The target is a YdhG-like domain-containing protein from Rhodobacterales, or possibly one domain of it. Its binding site is built mostly from strands and loops, with aromatic and aliphatic side chains set among charged ones.

Target sequence: MARFDTHDAYLASLPDDQRAALETLRAQIRAAAPEADEMFSYGIPAFRVGPGKGPGKRPGKGKVLVGYAAMKQHCGFYVFEGDLVGRFADRLAAFSIAQGAVRFTPDHPIPAALVAQMVAARRAKIG

The starting design is an 84-residue minibinder: DLEEKMEFALRNALKYAREKLGATEIELVSISYEDGKIAVVLVIISGGKRYRVTFTYSIDEKNVLVYIINLETGDEDIVIFDLN

Modelled complex:
């Protein structure tokens, strides 16, 4: 798998429909967690909230919030809390889900409000 | 210590492959450690199909990212589970 230095570079490498869908998802995540930093976790684009962000805190790695990726047959939204997606199963009935993963396509994106709710739920767990 | 964490990661990955991925045959390809992460790479047979499965364990966090490739189709998937 090719390595990318930034989310911009990752997204630029994708077919147009997946790029557009994931750029929208990226913007929704940024809006829901404006304090998070873009990074790569486990080789996928992700967002991290760090304990070293406040006054008097030393720099640290922080905790990974959520991530996204384009797969061969779908796009994925990933939550770095393995049971969270399952807790949203009723609201995600129109989507294929797995542990920590919501699968979607450019023609059937995850609703913005639902993305915001999942990001907020994970963010609250980090503290 | 690192050796104990790597042994745990291997056992955890093998268990997950059998119990959650339905693996009937498992080949250990590699175990490696780099930059705070342990990677366990397996090739498995599940439902008569071959998959390459990479489990990545973070020393600092309790989540595990599982990257799955169907070796017959090239289809990819990711799941994330927590260690508890």
């Amino acid at each position: 798998m090719a390595r990318f230095d930034t989310h911009d570079a990752y997204l630029a490498s994708l077919p147009d429909d997946q790029r557009a869908a994931l750029e929208t998802l990226r913007a929704q995540i940024r809006a829901a967690a404006p304090e998070a930093d873009e990074m790569f976790s486990y080789g996928i684009p992700a967002f991290r909230v760090g304990p070293g962000k406040g006054p008097g805190k030393r720099p640290g790695k922080g905790k990974v919030l959520v991530g996204y990726a384009a797969m061969k047959q779908h796009c994925g939204f990933y939550v770095f809390e393995g049971d969270l997606v399952g807790r949203f199963a009723d609201r995600l009935a129109a989507f294929s889900i797995a542990q920590g993963a919501v699968r979607f396509t450019p023609d059937h994106p995850i609703p913005a409000a639902l993305v915001a709710q999942m990001v907020a739920a994970r963010r609250a767990k980090i503290g | 210590d690192l050796e104990e964490k790597m042994e745990f990661a291997l056992r955890n990955a093998l268990k997950y492959a059998r119990e959650k991925l339905g693996a009937t045959e498992i080949e250990l390809v590699s175990i490696s450690y780099e930059d705070g992460k342990i990677a366990v790479v397996l090739v498995i047979i599940s439902g008569g199909k071959r998959y390459r499965v990479t489990f990545t364990y973070s020393i600092d966090e309790k989540n595990v990212l599982v990257y799955i490739i169907n070796l017959e189709t090239g289809d990819e998937d990711i799941v994330i589970f927590d260690l508890n």

All structures and effects here come from computer prediction, and none has been confirmed by experiment. Each round makes one or more swaps in the parent sequence, the best binder so far, and is judged against it.

At the outset, the binder's fifth strand runs past target Met71, Gln73, Tyr78 and Phe80, pairing its backbone with target Gln99. Binder Asp77 forms a salt bridge with target Arg103, while side chains from the second, third and fourth strands gather around target Tyr42.

Round 1 makes the swap p.Glu61Met, which is predicted to bind far worse. In a binder loop, Glu61 only grazes target Gly62, Lys63 and Val64, and methionine finds no lasting partner. Such faint contacts hardly explain the drop, though a negative charge may be useful near that lysine.

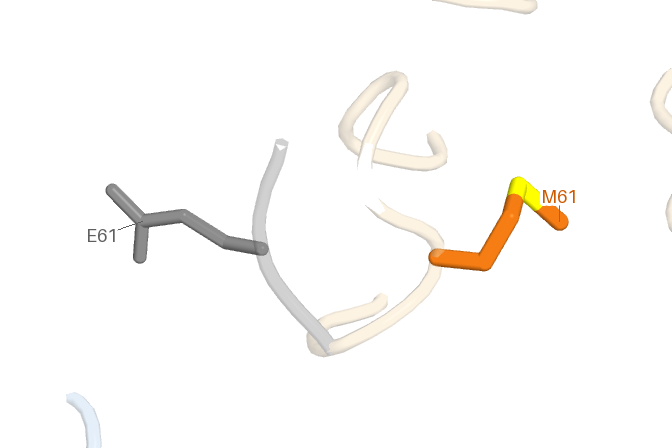
The p.Glu61Met swap, with the old binder overlaid on the new pose and no target residue near enough to draw; close-ups show old side chains in gray, new ones in orange and target residues in blue. Dashes in these pictures mark polar contacts in a single prediction; the description keeps to bonds found in a majority of the models.

With p.Gly74Asp, round 2 scores about level with the parent sequence. Glycine and aspartate both just brush target Lys72 from the binder's fifth strand, and the added charge makes no salt bridge. The swap is not kept.

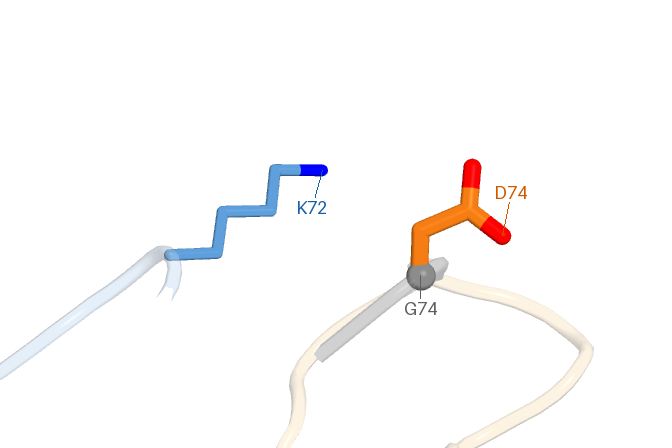
Binder p.Gly74Asp beside target Lys72.

Round 3 combines p.Asp35Gln + p.Ile78Pro and is much less likely to bind, by the model. Binder Asp35 sits in a loop with no stable target contact, whereas Ile78 rests against target Met71 and Tyr78. The variant cannot be placed reliably on the target. Proline is the likelier culprit, since it lacks the backbone NH that strand pairing needs, but the swaps are not tested separately.

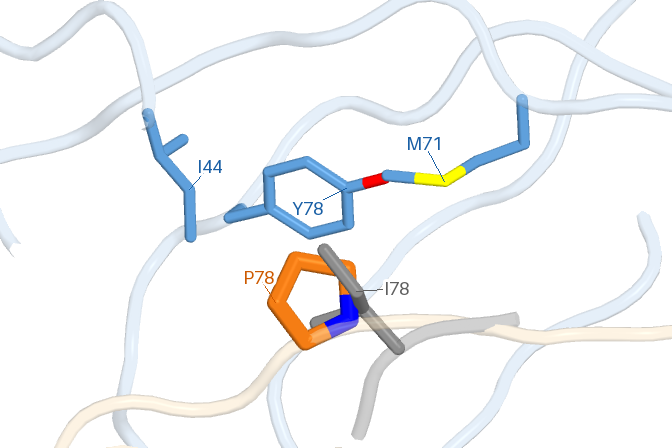
Binder p.Ile78Pro with target Ile44, Met71 and Tyr78.

In round 4, p.Glu61Lys + p.Leu65Tyr gives a far poorer predicted binder. One swap reverses the loop's charge near target Lys63. The other puts a large ring on the fourth strand, where leucine lies against target Tyr42. Repulsion and crowding are both plausible, but the binding mode is too uncertain to tell them apart.

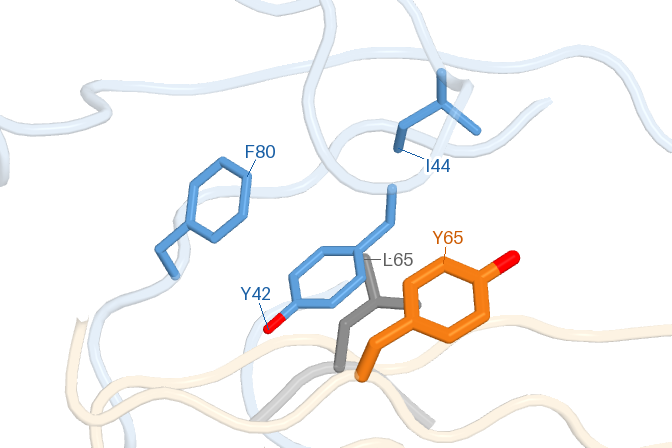
Binder p.Leu65Tyr among target Tyr42, Ile44 and Phe80.

Round 5, p.Asp75Tyr, is predicted to destabilize the complex greatly. On the binder's fifth strand, Asp75 touches and hydrogen-bonds to target Gln73. Tyrosine still touches that residue but bonds instead to target His74, and binder Phe81 picks up target Gln99. The new contacts do not explain the loss; the ring may simply be too bulky here.

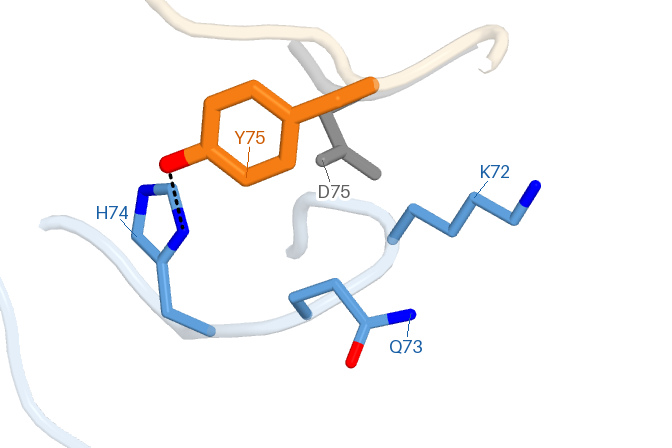
Binder p.Asp75Tyr with target Lys72, Gln73 and His74.

The round 6 pair, p.Tyr67Phe + p.Glu76Leu, scores far below the parent sequence. Binder Tyr67, on the fourth strand, had been touching target Met1, and binder Glu76, on the fifth, target Met71. Both swaps remove polar groups, and the model no longer settles on a trustworthy arrangement. Neither can be blamed alone.

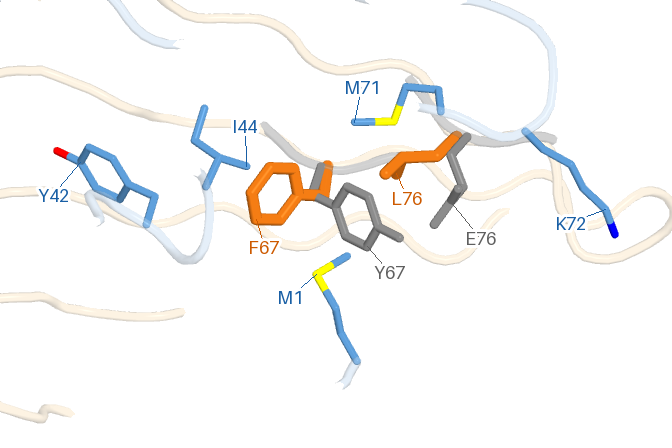
Binder p.Tyr67Phe + p.Glu76Leu, overlaid on the earlier design's pose, with target Met1, Tyr42, Ile44, Met71 and Lys72.

Round 7 brings p.Asp75Trp, and predicted binding is much worse. Tryptophan loses the bond to target Gln73 and holds nothing in its place. Binder Thr56, Ser58 and Asn63 gain contacts with target Tyr42, but Glu76 leaves target Met71, and both Tyr16 and Ile80 lose their hydrogen bonds to target Gln99. Together with the tyrosine result, this suggests that a large ring at position 75 disturbs the fifth strand's fit.

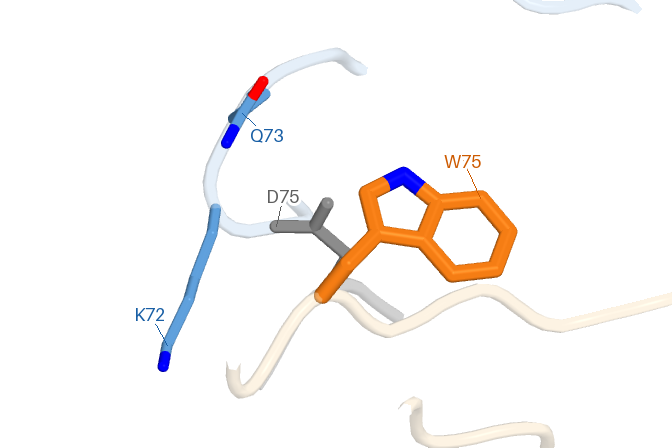
Binder p.Asp75Trp near target Lys72 and Gln73.

In round 8, p.Ile80Val is predicted to bind better. Valine, one carbon smaller and equally suited to a strand, gives up isoleucine's contact with target Tyr78 but keeps target Phe80 and the backbone bond to target Gln99.

Elsewhere, binder Lys37 gains a hydrogen bond to target Ser41, Glu61 gains one to the backbone of target Val64, and Phe81 meets target Gln99. Binder Tyr16 and Asn63 lose their bonds to target Gln99 and Tyr42, respectively. The smaller side chain may let the binder settle more comfortably, and this variant becomes the parent sequence.

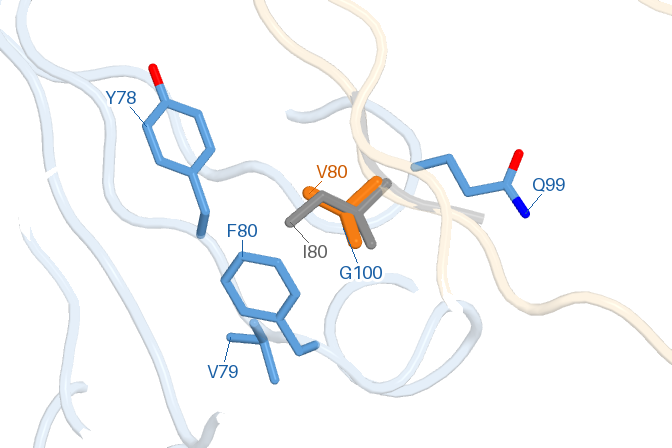
Binder p.Ile80Val with target Tyr78, Val79, Phe80, Gln99 and Gly100.

Round 9 pairs p.Tyr67Arg + p.Gly74Phe, making a poorer predicted binder. Binder Tyr67 now lies against target Met71, while arginine only skims that residue and target Gly43 and Ile44. Phenylalanine at 74 stays as marginal to target Lys72 as glycine was. Binder Asp60 also loses its salt bridge to target Lys61, and Asp75 and Glu76 each lose a contact. Trading a ring for a charge beside nonpolar residues could be costly, though its share is unknown.

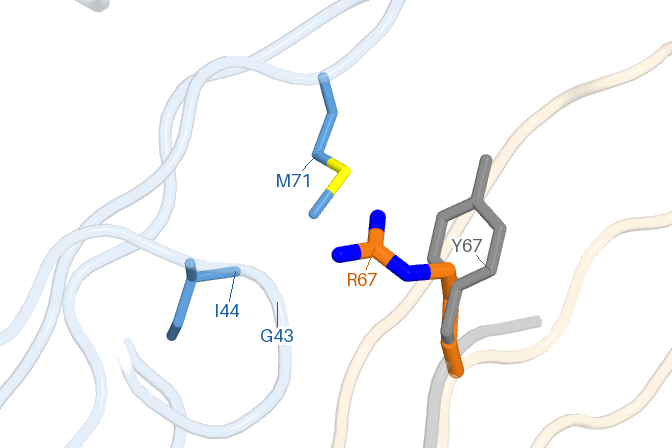
Binder p.Tyr67Arg with target Gly43, Ile44 and Met71.

The round 10 swap, p.Lys37Arg, leaves the design far less likely to bind, by the model. From the binder's second strand, lysine leans on target Tyr42 and hydrogen-bonds to target Ser41; arginine keeps only the first contact. Binder Asn63 gains bonds to that tyrosine as Ser58 slips off it. Since the charge is unchanged, the broader tip of arginine probably fits less well.

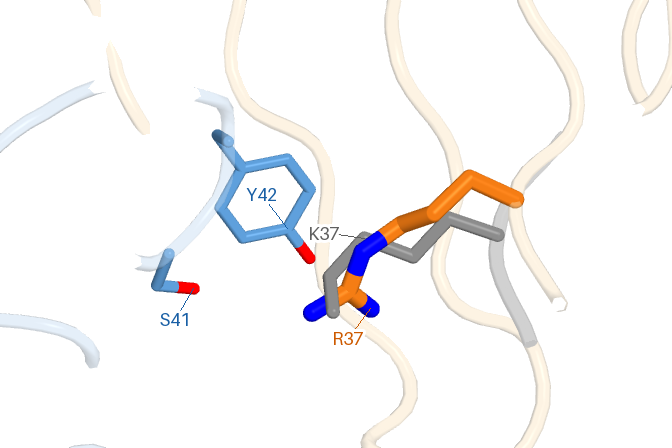
Binder p.Lys37Arg beside target Ser41 and Tyr42.

For round 11, p.Asn63Thr + p.Glu76Met scores below the parent sequence. Threonine on the binder's fourth strand touches target Phe80 just as asparagine does. Methionine retains target Met71 but loses glutamate's hold on target Lys72, including a bond to its backbone. Binder Tyr16 regains target Gln99, while Lys37 lets go of target Ser41 and Glu61 of target Val64. Those losses may account for the decline, and either swap could cause them.

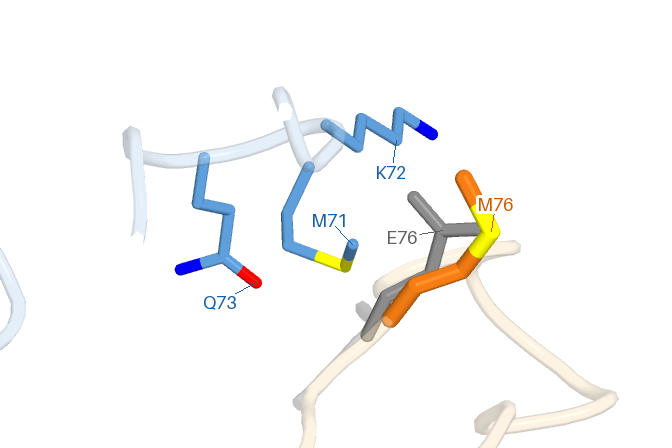
Binder p.Glu76Met with target Met71, Lys72 and Gln73.

Round 12 introduces p.Asp60Glu + p.Glu76Gly, which is predicted to stabilize the complex. The longer acid in the binder's loop preserves the salt bridge to target Lys61. Glycine surrenders glutamate's contacts and only brushes target Met71 and His74, so the bond to target Lys72 is evidently dispensable.

Meanwhile, binder Glu61 gains a salt bridge to target Arg122 and Asn63 recovers its bond to target Tyr42, although Asp82 leaves target Glu81. Extra reach in the loop or extra room at 76 could permit this adjustment. Both swaps enter the parent sequence and share the credit.

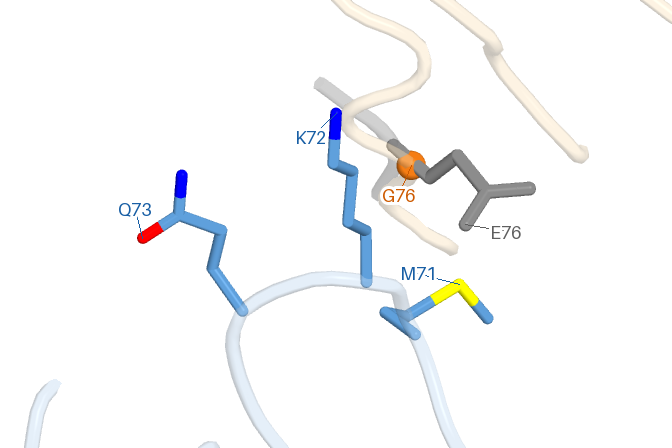
Binder p.Glu76Gly with target Met71, Lys72 and Gln73.

With p.Ser58Asp, round 13 is predicted to bind worse. Both side chains touch target Tyr42 from the binder's third strand. However, binder Glu61 trades its links to target Val64 and Arg122 for a salt bridge with target Lys63, and Asp75 loses some contact with target Gln73. Another acid so near binder Glu60 and Glu61 may shift their loop.

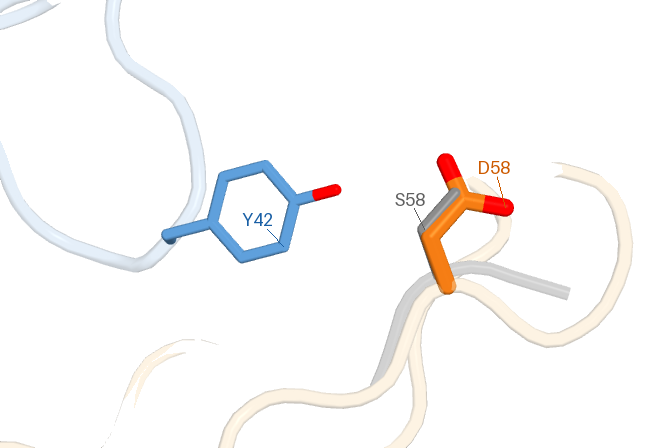
Binder p.Ser58Asp against target Tyr42.

Round 14 tests p.Leu65Tyr alone, and it scores far below the parent sequence. Leucine nestles among target Tyr42, Ile44 and Phe80. Tyrosine keeps only the last of these and hydrogen-bonds to target Ser41, which binder Lys37 releases. Binder Asp75 also parts from target Gln73. The patch seems to favor a compact nonpolar side chain, so this swap could have contributed to round 4's result.

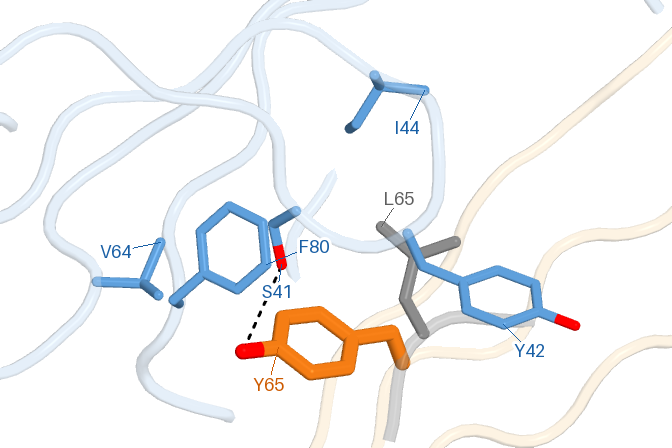
Binder p.Leu65Tyr with target Ser41, Tyr42, Ile44, Val64 and Phe80.

In round 15, p.Glu27Val leaves predicted binding essentially unchanged and is not kept. Neither residue engages the target from the binder's first strand. Binder Asp75 loses its contacts with target Gln73 at no clear cost, hinting that they are not essential.

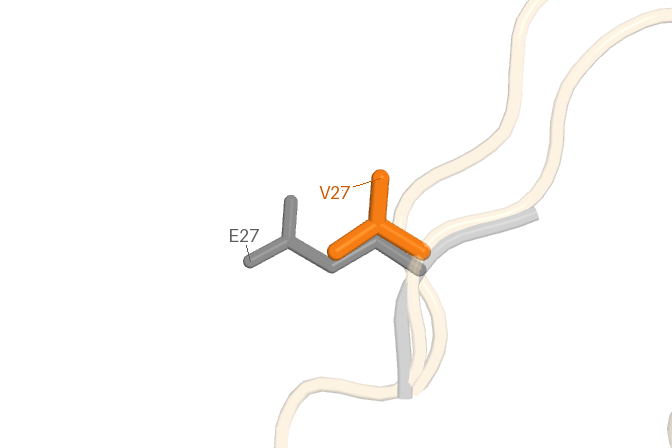
Binder p.Glu27Val, with no target residue near enough to draw.

Round 16, p.Ile26Val + p.Asp75Asn, is about as likely to bind as the parent sequence, by the model. Binder position 26, on the first strand, has no steady partner before or after. Asparagine matches aspartate in size and preserves both the contact and the hydrogen bond with target Gln73. Neither swap is carried forward.

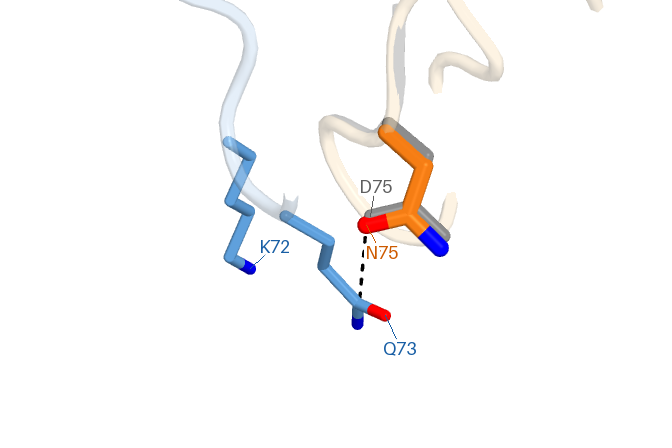
Binder p.Asp75Asn beside target Lys72 and Gln73.

On its own in round 17, p.Asp75Asn also scores about even, and the parent sequence stays. The contacts with target Gln73 again survive. Set against the tyrosine and tryptophan results, this suggests that size matters more than charge at binder position 75.

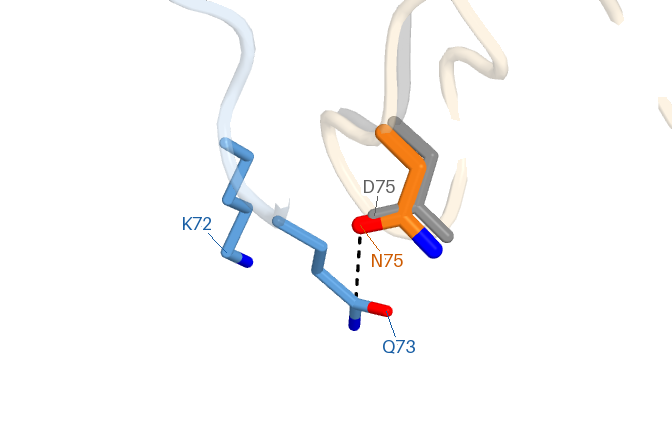
The single swap p.Asp75Asn with target Lys72 and Gln73.

The best design overall comes from round 12 and carries p.Asp60Glu + p.Glu76Gly + p.Ile80Val. It is predicted to bind far better than the starting design, with a confidently modelled interface.

Final sequence: DLEEKMEFALRNALKYAREKLGATEIELVSISYEDGKIAVVLVIISGGKRYRVTFTYSIEEKNVLVYIINLETGDGDIVVFDLN

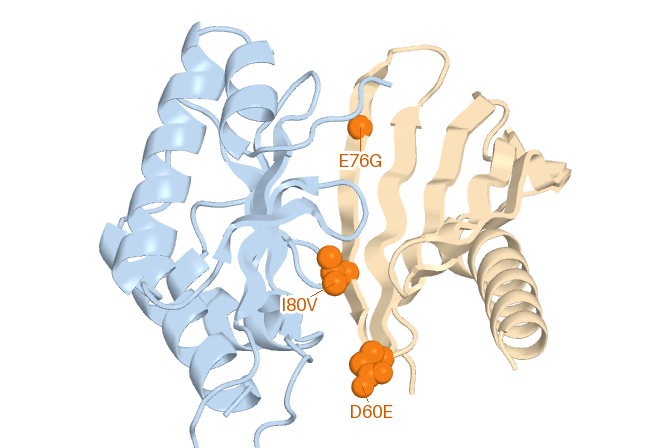
The whole final complex, with the target in pale blue, the binder in pale orange and the side chains that differ from the start as orange spheres.

For this target, the predictions favor a sheet that covers the nonpolar patch with modestly sized side chains. Binder Leu65 sits among target Tyr42, Ile44 and Phe80, Tyr67 and Ile78 cover target Met71, and Ile78 also meets target Tyr78. At binder position 80, valine is preferred to isoleucine, touching target Phe80 while its backbone pairs with target Gln99.

Around that core, the favored design has lysine at binder position 37 for target Ser41, small uncharged Ser58 beside target Tyr42, and aspartate or asparagine at 75 for target Gln73. Binder Glu60, Glu61 and Asp77 answer target Lys61, Arg122 and Arg103, respectively. Glycine at 76 is favored in combination with Glu60.

The predictions argue against large rings at binder positions 65 and 75, arginine at 37, aspartate at 58 and removing the acid at 61. Proline at 78 and replacements for Tyr67 also look risky, though they appear only alongside other swaps.